# Interface edits in a minibinder for the cyanophage Pam3 gp18 plug domain

The starting design is an 82-residue helical minibinder that lays helices 1 and 4 against strands and loops of its target, the cyanophage baseplate Pam3 plug gp18 domain-containing protein. All structures and binding outcomes here are predictions from a modeled interface, not measurements.

Target sequence: MIEIPLKGGAANAHQTFNIQLGDTYVDFTLNYVSYTDKPAWSMDISRDGAPLVNGAMLEPGCDVIQSYGAGIGKLIFIGAEVTLDNLGTDNHLVWVSE

Starting binder: SQEFKKEAARIQLSLAKKADEMSAEEILAEFIKKAKKAGEKSPSGMRRAERISRQLKRRAKELGVKSSEEQLILMARTLAQN

The predicted pose of the binder on its target:
Amino acid sequence: MIEIPLKGGAANAHQTFNIQLGDTYVDFTLNYVSYTDKPAWSMDISRDGAPLVNGAMLEPGCDVIQSYGAGIGKLIFIGAEVTLDNLGTDNHLVWVSE
Amino acid sequence: SQEFKKEAARIQLSLAKKADEMSAEEILAEFIKKAKKAGEKSPSGMRRAERISRQLKRRAKELGVKSSEEQLILMARTLAQN
């Protein structure tokens, strides 16, 4: 299992990074979404420029990419519900291989 | 209400890093032990820790959890529901 390093705060309200998940490199993009009725972070994932996940919401207690069939394993979000500032400190995104 | 969930998530992440060295039963026992300690900070924390511990034990038995990975996923789901 690998923790995906996420950062909260206004300076990181849009963040991108590349990470190796097993033998595969993937690109993450996270955006804080302020126009909804509650705090939300949206996640996009691509591999070699091909989109695998678009608009997955970070909510505790499940594999947040289960419905996308992306074939890159599971991403389990644990901890507190998101705010702008608490991402990666009060909650954690954990990758689990297939 | 979120303070216990924050501490429980930290405990779960710590156990996830050691999961290759631990059985599903060891992970459950260690989580319950540490979650009860975290709950001792307040009466409401104690009640929540006890409720979650009972649910985890019951669900792990009902589902026949065998692997450390399955145990960690069940813990995440149970915490989110409580």

On helix 1, Lys6 and Arg10 form salt bridges with target Asp90, Gln12 rests on target Ile78, and Leu13 lies against target Glu3 and His92. On helix 4, Glu69 meets target Met1 and Val96, Leu72 also touches target Met1, Ile73 covers target Ile76, and Ala80 sits against target Pro60. Residues belong to the binder unless marked as the target's, and the reference is the best design so far.

## 1. Q2R and A16M

Provided Q2R and A16M are present, the binder's predicted hold on the target stays about the same, so the starting design remains the reference. Ala16 only grazes target Met1, whereas the longer Met16 reaches the hydrophobic side chains of target Met1, Ile78 and Val94. Arg2 loses the faint contact Gln2 has with target Ala80 and Glu81. The added packing brings no net gain in this pairing.

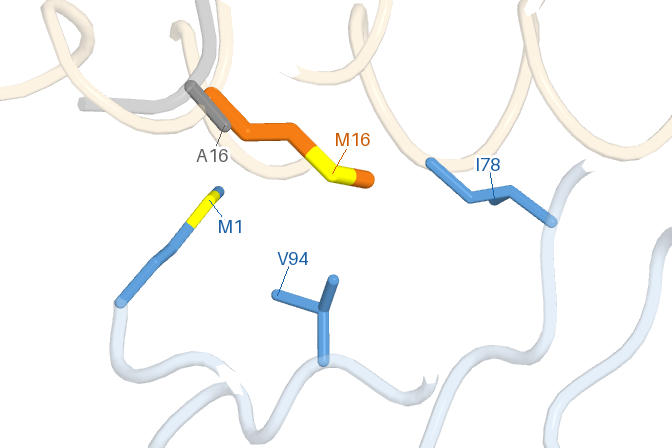
A16M beside target Met1, Ile78 and Val94, with the old side chain gray, the new one orange and target residues blue. Each close-up shows one of several predicted models, with close polar atoms joined by dashes; some don't hold up in repeat predictions, and the text doesn't count them.

## 2. A9D and R77L

A9D and R77L in the binder are expected to lower affinity sharply. In the reference, Ala9 lies just against target Ile78, Gly79, Asp90 and His92, and Arg77 brushes target Gly61. The variant cannot be placed reliably. A carboxylate at position 9 may be poorly tolerated between a hydrophobic side chain and an acidic one, though R77L could also contribute.

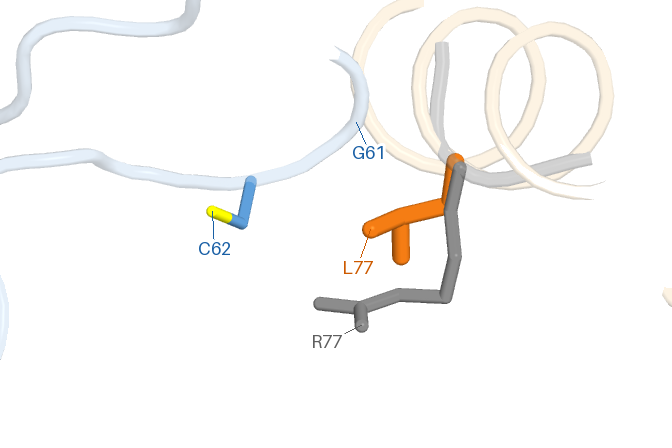
R77L overlaid on the reference pose, near target Gly61 and Cys62.

## 3. L13R and A76L

The pair L13R and A76L seems to hurt predicted binding badly. Leu13 ordinarily rests on target Glu3 and His92, while Ala76 lightly touches target Gly61, Ile76 and Ile78. No dependable arrangement emerges after the edits. Arginine could in principle pair with target Glu3, but it may fit less well than leucine, and Leu76 may crowd the target's strand.

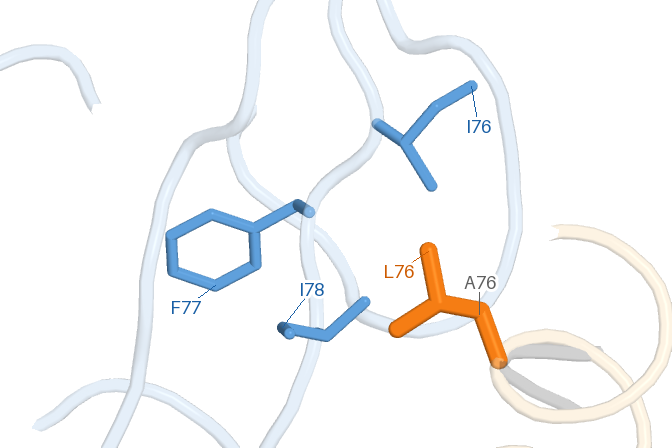
A76L overlaid on the reference pose, facing target Ile76, Phe77 and Ile78.

## 4. E69D and A80L

E69D with A80L makes predicted binding much weaker. Glu69 reaches target Met1 and Val96 in the reference, and Ala80 fits against target Pro60; the variant's placement is uncertain. Aspartate keeps the charge with less reach, and leucine adds bulk where a methyl group already meets the target. Either could unseat helix 4.

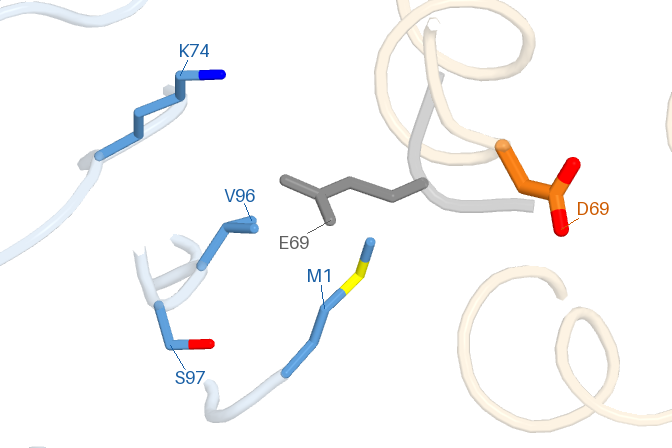
E69D overlaid on the reference pose, with target Met1, Lys74 and Val96.

## 5. L13K and R77H

In models of the complex, the L13K and R77H variant binds far less favorably than the reference. It has no trustworthy pose, so only the former contacts are known: Leu13 with target Glu3 and His92, and Arg77 marginally with target Gly61. As in trial 3, a positive charge may be a poor substitute for leucine's nonpolar surface, although neither trial isolates it.

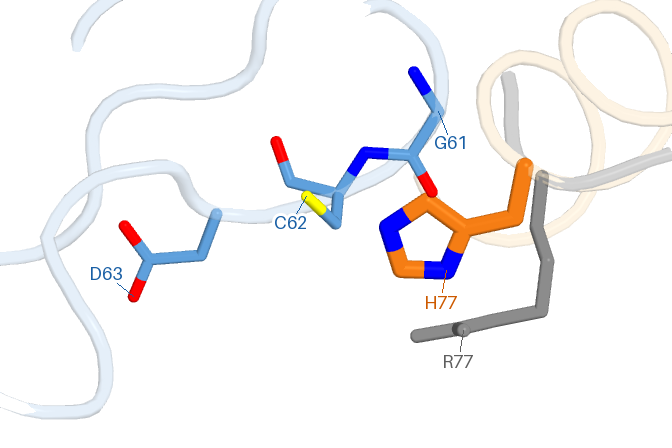
R77H overlaid on the reference pose, beside target Gly61, Cys62 and Asp63.

## 6. E69Y and I73F

With E69Y and I73F present, the binder's hold is predicted to loosen. Aromatic rings replace Glu69, which meets target Met1 and Val96, and Ile73, which covers target Ile76. Those partners are hydrophobic, yet the variant finds no convincing fit. The rigid rings may be too large for this stretch of helix 4.

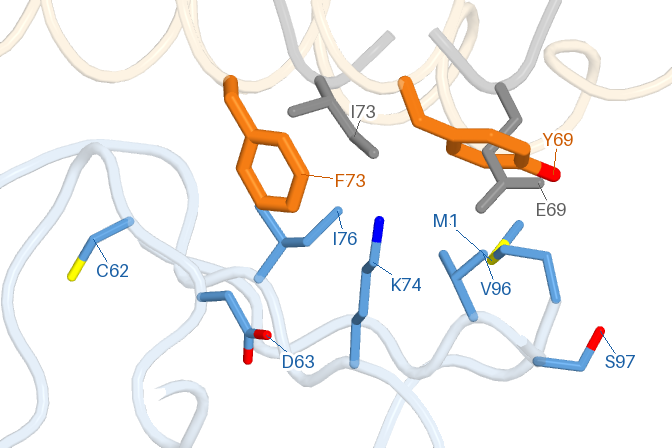
I73F and E69Y with target residues including Met1, Lys74, Ile76 and Val96.

## 7. A16S and A80Y

A16S and A80Y are expected to reduce affinity greatly. Ala16 has only a glancing contact with target Met1, while Ala80 sits directly against target Pro60. The new contacts cannot be assigned with confidence. Together with trial 4, the result suggests limited room at position 80, though a cost from the polar Ser16 remains possible.

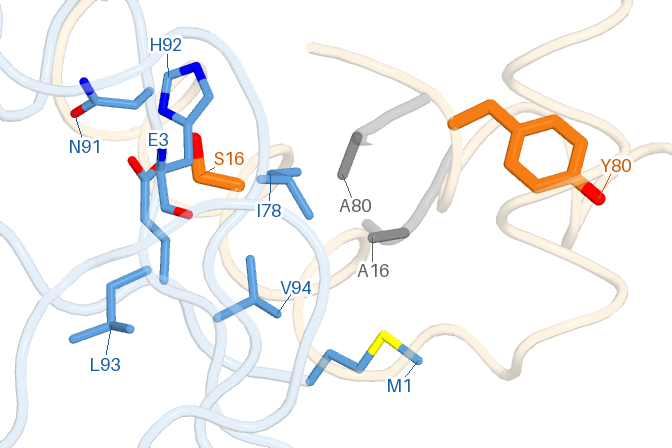
A80Y and A16S overlaid on the reference pose, with target residues including Met1, Ile78, His92 and Val94.

## 8. K6E and R10G

K6E together with R10G appears very damaging to modeled binding. The edits remove the positive side chains that bridge to target Asp90, and no reliable pose remains. Glu6 probably repels that aspartate, while glycine offers no side chain and tends to destabilize a helix.

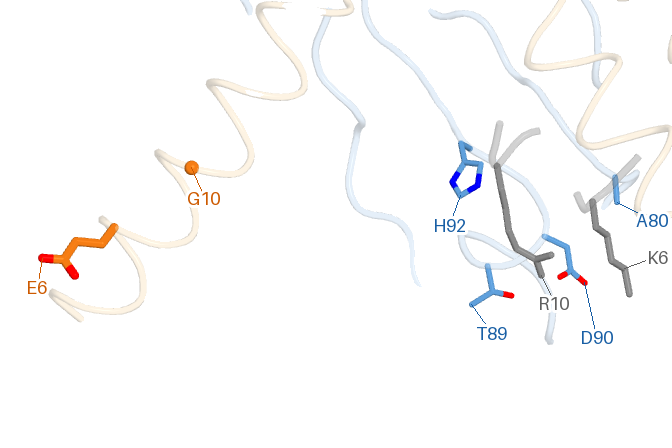
K6E and R10G overlaid on the reference pose, near target Thr89, Asp90 and His92.

## 9. Q2N and L13H

Q2N plus L13H makes computed binding far weaker. Gln2 only skims target Ala80 and Glu81 in the reference, whereas Leu13 is seated against target Glu3 and His92. The variant's position is unresolved. Exchanging leucine for a polar ring is the likelier cause, given the other losses involving position 13.

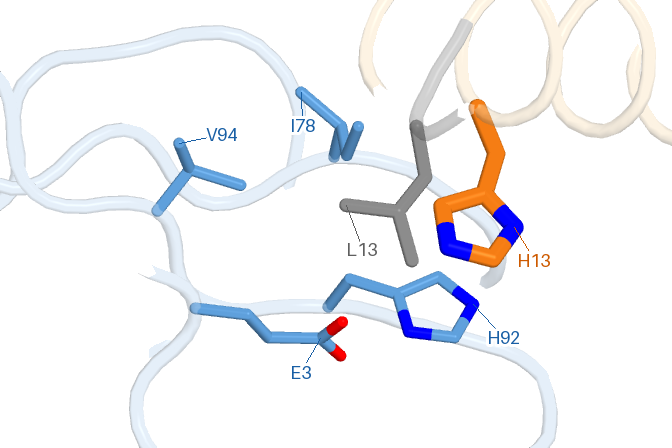
L13H among target Glu3, Ile78, His92 and Val94.

## 10. L63R and R77K

In the modeled complex, the L63R and R77K variant binds more favorably than the reference, and both edits are carried forward. Position 63, on helix 3, has no lasting contact with the target as either leucine or arginine. Lys77 keeps the charge of Arg77 and its slight touch on target Gly61. These contacts do not explain the gain.

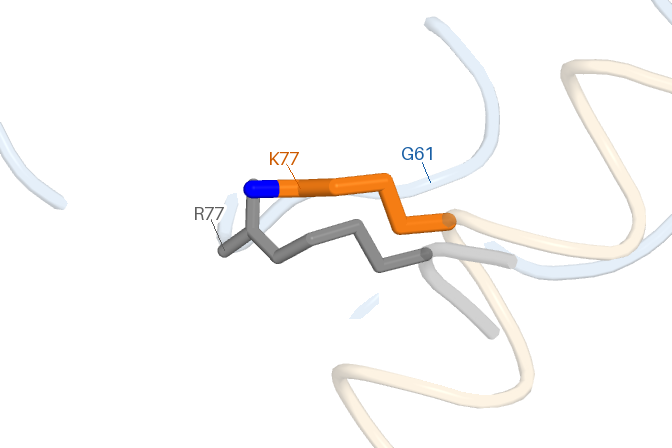
R77K beside target Gly61.

## 11. L28M and I73E

Provided L28M and I73E are present, the binder's predicted hold tightens greatly, and this variant becomes the reference. Position 28, on helix 2, stays out of steady contact. Ile73 lies against target Lys74 and Ile76, whereas Glu73 forms a salt bridge with that lysine and rests on target Val96.

The binder also shifts. Gln2 now lies against target Glu81 and hydrogen-bonds to its backbone, and Lys5 meets target Gly79. Leu13 leaves target Glu3, Glu69 leaves target Val96, and Ala80 leaves target Pro60. The new charge pair plausibly favors this seating, but Met28 could also act through the binder's fold.

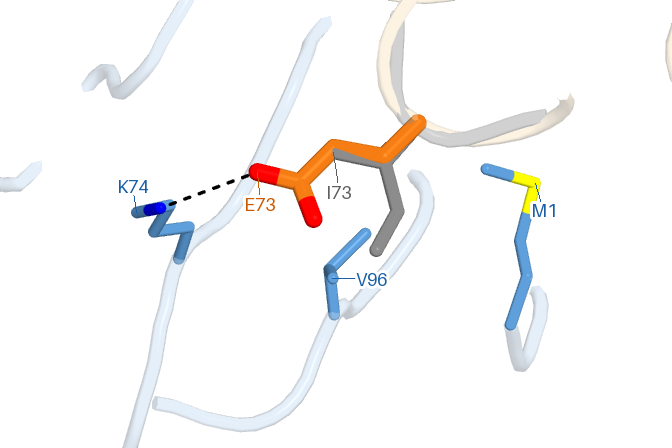
I73E with target Met1, Lys74 and Val96, the earlier binder overlaid on the new pose.

## 12. Q12F and E73A

Q12F and E73A are expected to leave affinity roughly intact, and the reference is unchanged. Phe12 keeps the contact of Gln12 with target Ile78 and adds target Met1. Ala73 gives up the salt bridge and only grazes target Met1, Ile76 and Val96. Glu69 loses its hydrogen bond to the backbone of target Met1, while Lys77 no longer sits near the like charge of target Lys74. The bridge is therefore dispensable here, perhaps because added packing and reduced repulsion compensate.

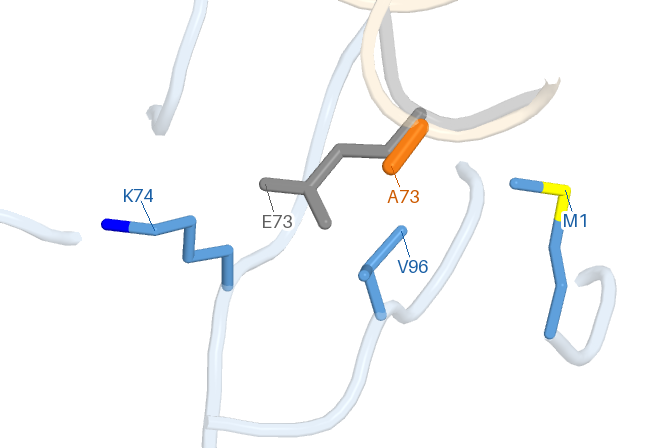
E73A facing target Met1, Lys74 and Val96.

## 13. A19L and Q71M

A19L with Q71M seems to hurt predicted binding severely. Neither original residue holds a contact with the target, nor does Met71, but Leu19 reaches target Val96. The binder moves, bringing Lys17, Glu69 and Leu72 against target Met1, Val96 and Ile76, respectively. Gln2 loses its packing on target Ala80 and Glu81 and its backbone hydrogen bond. The new contacts may come at the cost of anchoring the start of helix 1.

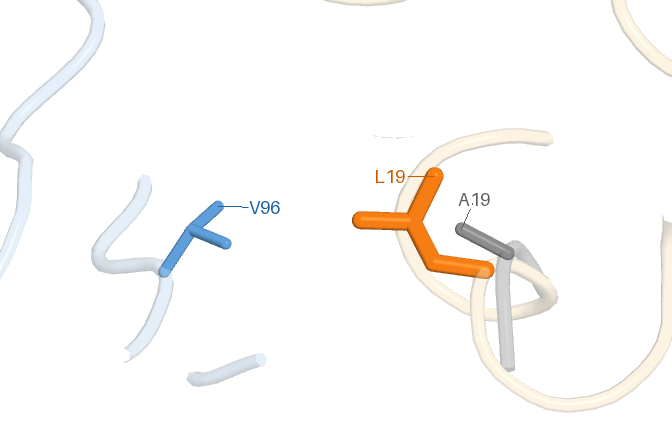
A19L beside target Val96, the earlier binder overlaid on the new pose.

## 14. A19L and E69T

A19L combined with E69T makes predicted binding much weaker. Leu19 and Thr69 both settle on target Val96, and the hydrogen bond from Glu69 to the backbone of target Met1 disappears. In the shifted pose, Leu13, Lys17 and Glu73 gain target Glu3, Met1 and Ile76, respectively, while Gln2 again releases target Ala80 and Glu81. The repeated pattern suggests that Leu19 draws the binder into a poorer position, although it is never tested alone.

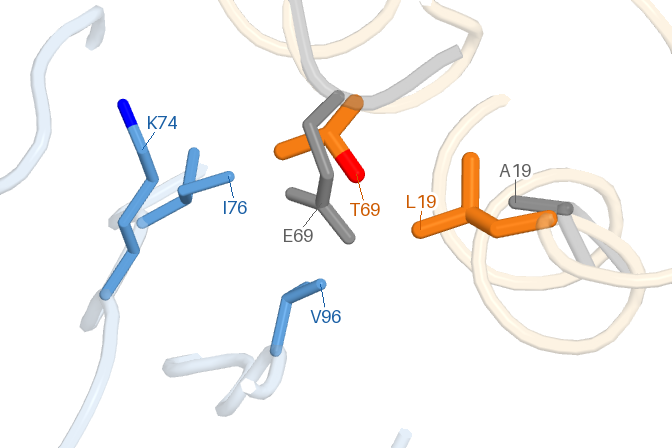
E69T and A19L with target Lys74, Ile76 and Val96, the earlier binder overlaid on the new pose.

## 15. Q2F and L13N

Modeled with the target, the Q2F and L13N variant binds far less favorably than the reference. It has no well-defined placement. A phenylalanine side chain cannot hydrogen-bond to the backbone of target Glu81 as glutamine can, and asparagine offers target His92 less nonpolar surface than leucine. Either change could weaken the grip of helix 1.

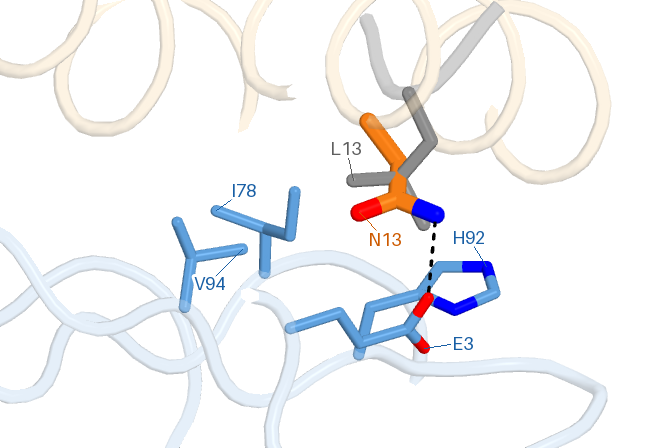
L13N among target Glu3, Ile78, His92 and Val94.

## 16. A19K and E69D

With A19K and E69D present, the binder's hold is expected to loosen. Lys19, like alanine, makes no persistent contact. Asp69 loses the hydrogen bond to the backbone of target Met1, probably because it is too short. Lys77 also leaves target Cys62, and a new backbone hydrogen bond between Ala80 and target Gly61 apparently fails to compensate.

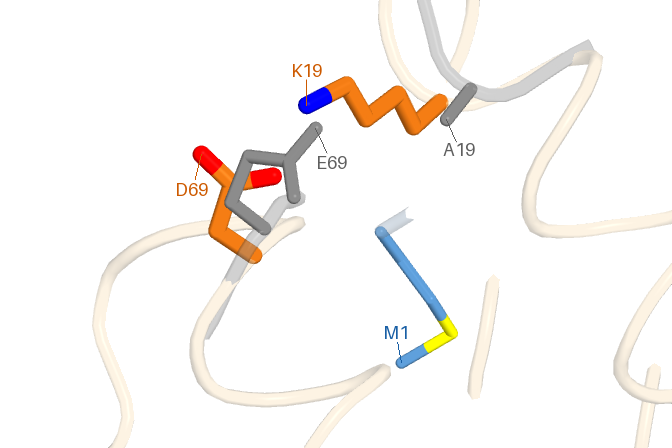
E69D and A19K shown with target Met1.

## 17. R10Q and K77A

R10Q and K77A in the binder are expected to lower affinity steeply. Arg10 bridges to target Asp90 and hydrogen-bonds to the backbone of target Thr89; neutral Gln10 bonds to target His92 instead. Ala77 loses the lysine's contacts with target Cys62 and Ile76. Also lost are the Glu69 bond to target Met1 and the packing of Ala76 and Gln81 on target Ile76 and Cys62, respectively. Losses along both helices seem to outweigh any relief from removing a positive charge near target Lys74.

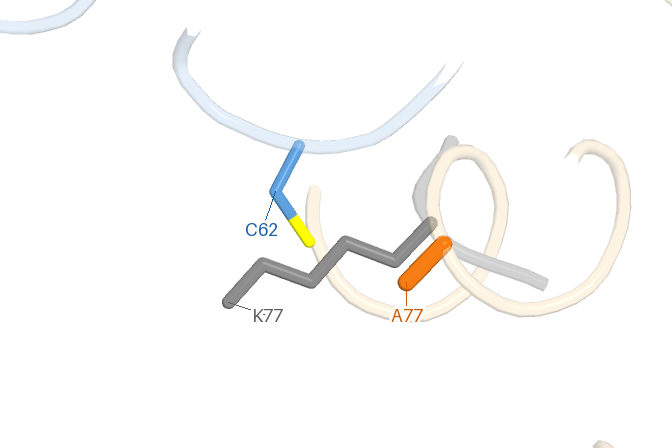
K77A near target Cys62, the earlier binder overlaid on the new pose.

## 18. K6Y and A76V

The pair K6Y and A76V appears to impair computed binding heavily. In the reference, Lys6 pairs with target Asp90 and Ala76 fits against target Ile76; the variant yields no credible pose. Tyrosine cannot supply the salt bridge, and branched valine is bulkier and less suited to a helix than alanine, so both may contribute.

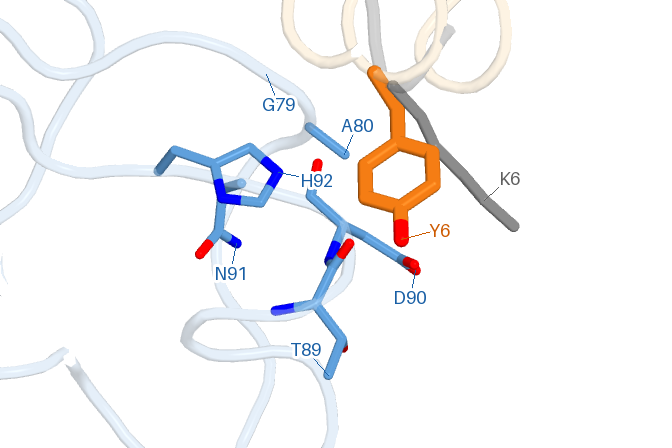
K6Y overlaid on the reference pose, with target residues including Thr89, Asp90 and His92.

## 19. A76I and A80M

A76I with A80M makes predicted binding far weaker. Ala76 and Ala80 lie against target Ile76 and Gly61, respectively, and the variant cannot be positioned with confidence. Every trial that enlarges either alanine fares much worse, which suggests that their small size lets helix 4 approach closely.

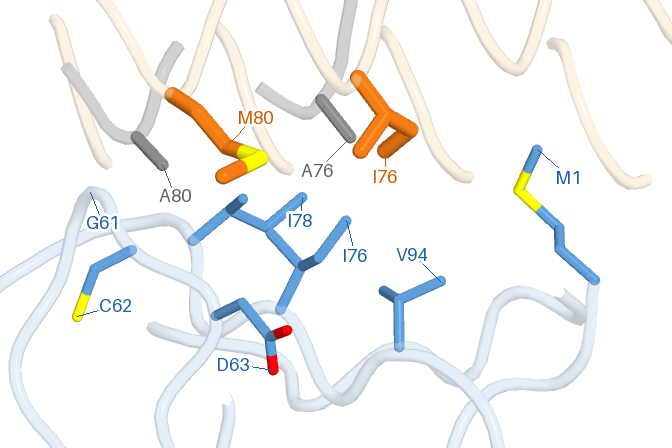
A80M and A76I with target residues including Gly61, Cys62, Ile76 and Ile78.

## The final design and what the target favors

The best design is the trial 11 variant, carrying L28M, L63R, I73E and R77K. It is predicted to bind far better than the starting design, with a confidently modeled interface.

Final binder: SQEFKKEAARIQLSLAKKADEMSAEEIMAEFIKKAKKAGEKSPSGMRRAERISRQLKRRAKERGVKSSEEQLELMAKTLAQN

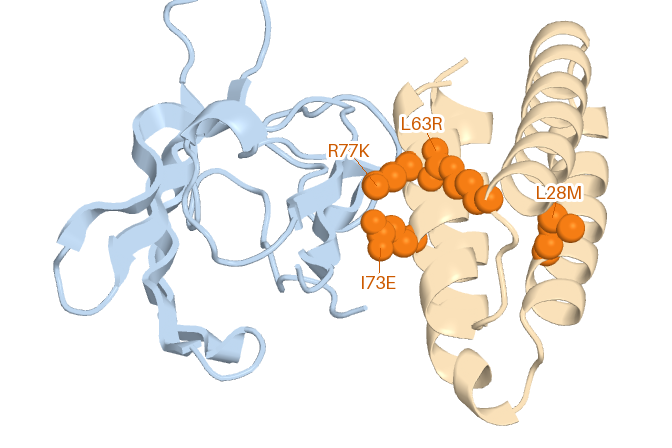
The whole final complex, with the target pale blue, the binder pale orange and side chains that differ from the start as orange spheres.

Because edits come in pairs, preferences at single positions are inferences. On helix 1, the predictions favor positive side chains at 6 and 10 facing target Asp90, and leucine at 13 against target His92. Gln2 supplies a hydrogen bond to the backbone of target Glu81. Target Ile78 is covered by a small Ala9 and by position 12, where phenylalanine is tolerated alongside E73A.

On helix 4, they favor glutamate at 69 to reach the backbone of target Met1, with Leu72 packing on the same residue, alanines at 76 and 80, and lysine at 77 across target Cys62 and Ile76. Glu73 complements target Lys74, although alanine serves about as well when paired with Phe12. Met28 and Arg63 accompany the gains without steady target contact.

The predictions argue against removing the positive charges near target Asp90, placing an acid at 9 or a polar residue at 13, shortening 69, introducing aromatics at both 69 and 73, or enlarging 19, 76 or 80. Extra hydrophobic contact is not favored when it displaces the binder from its polar anchors.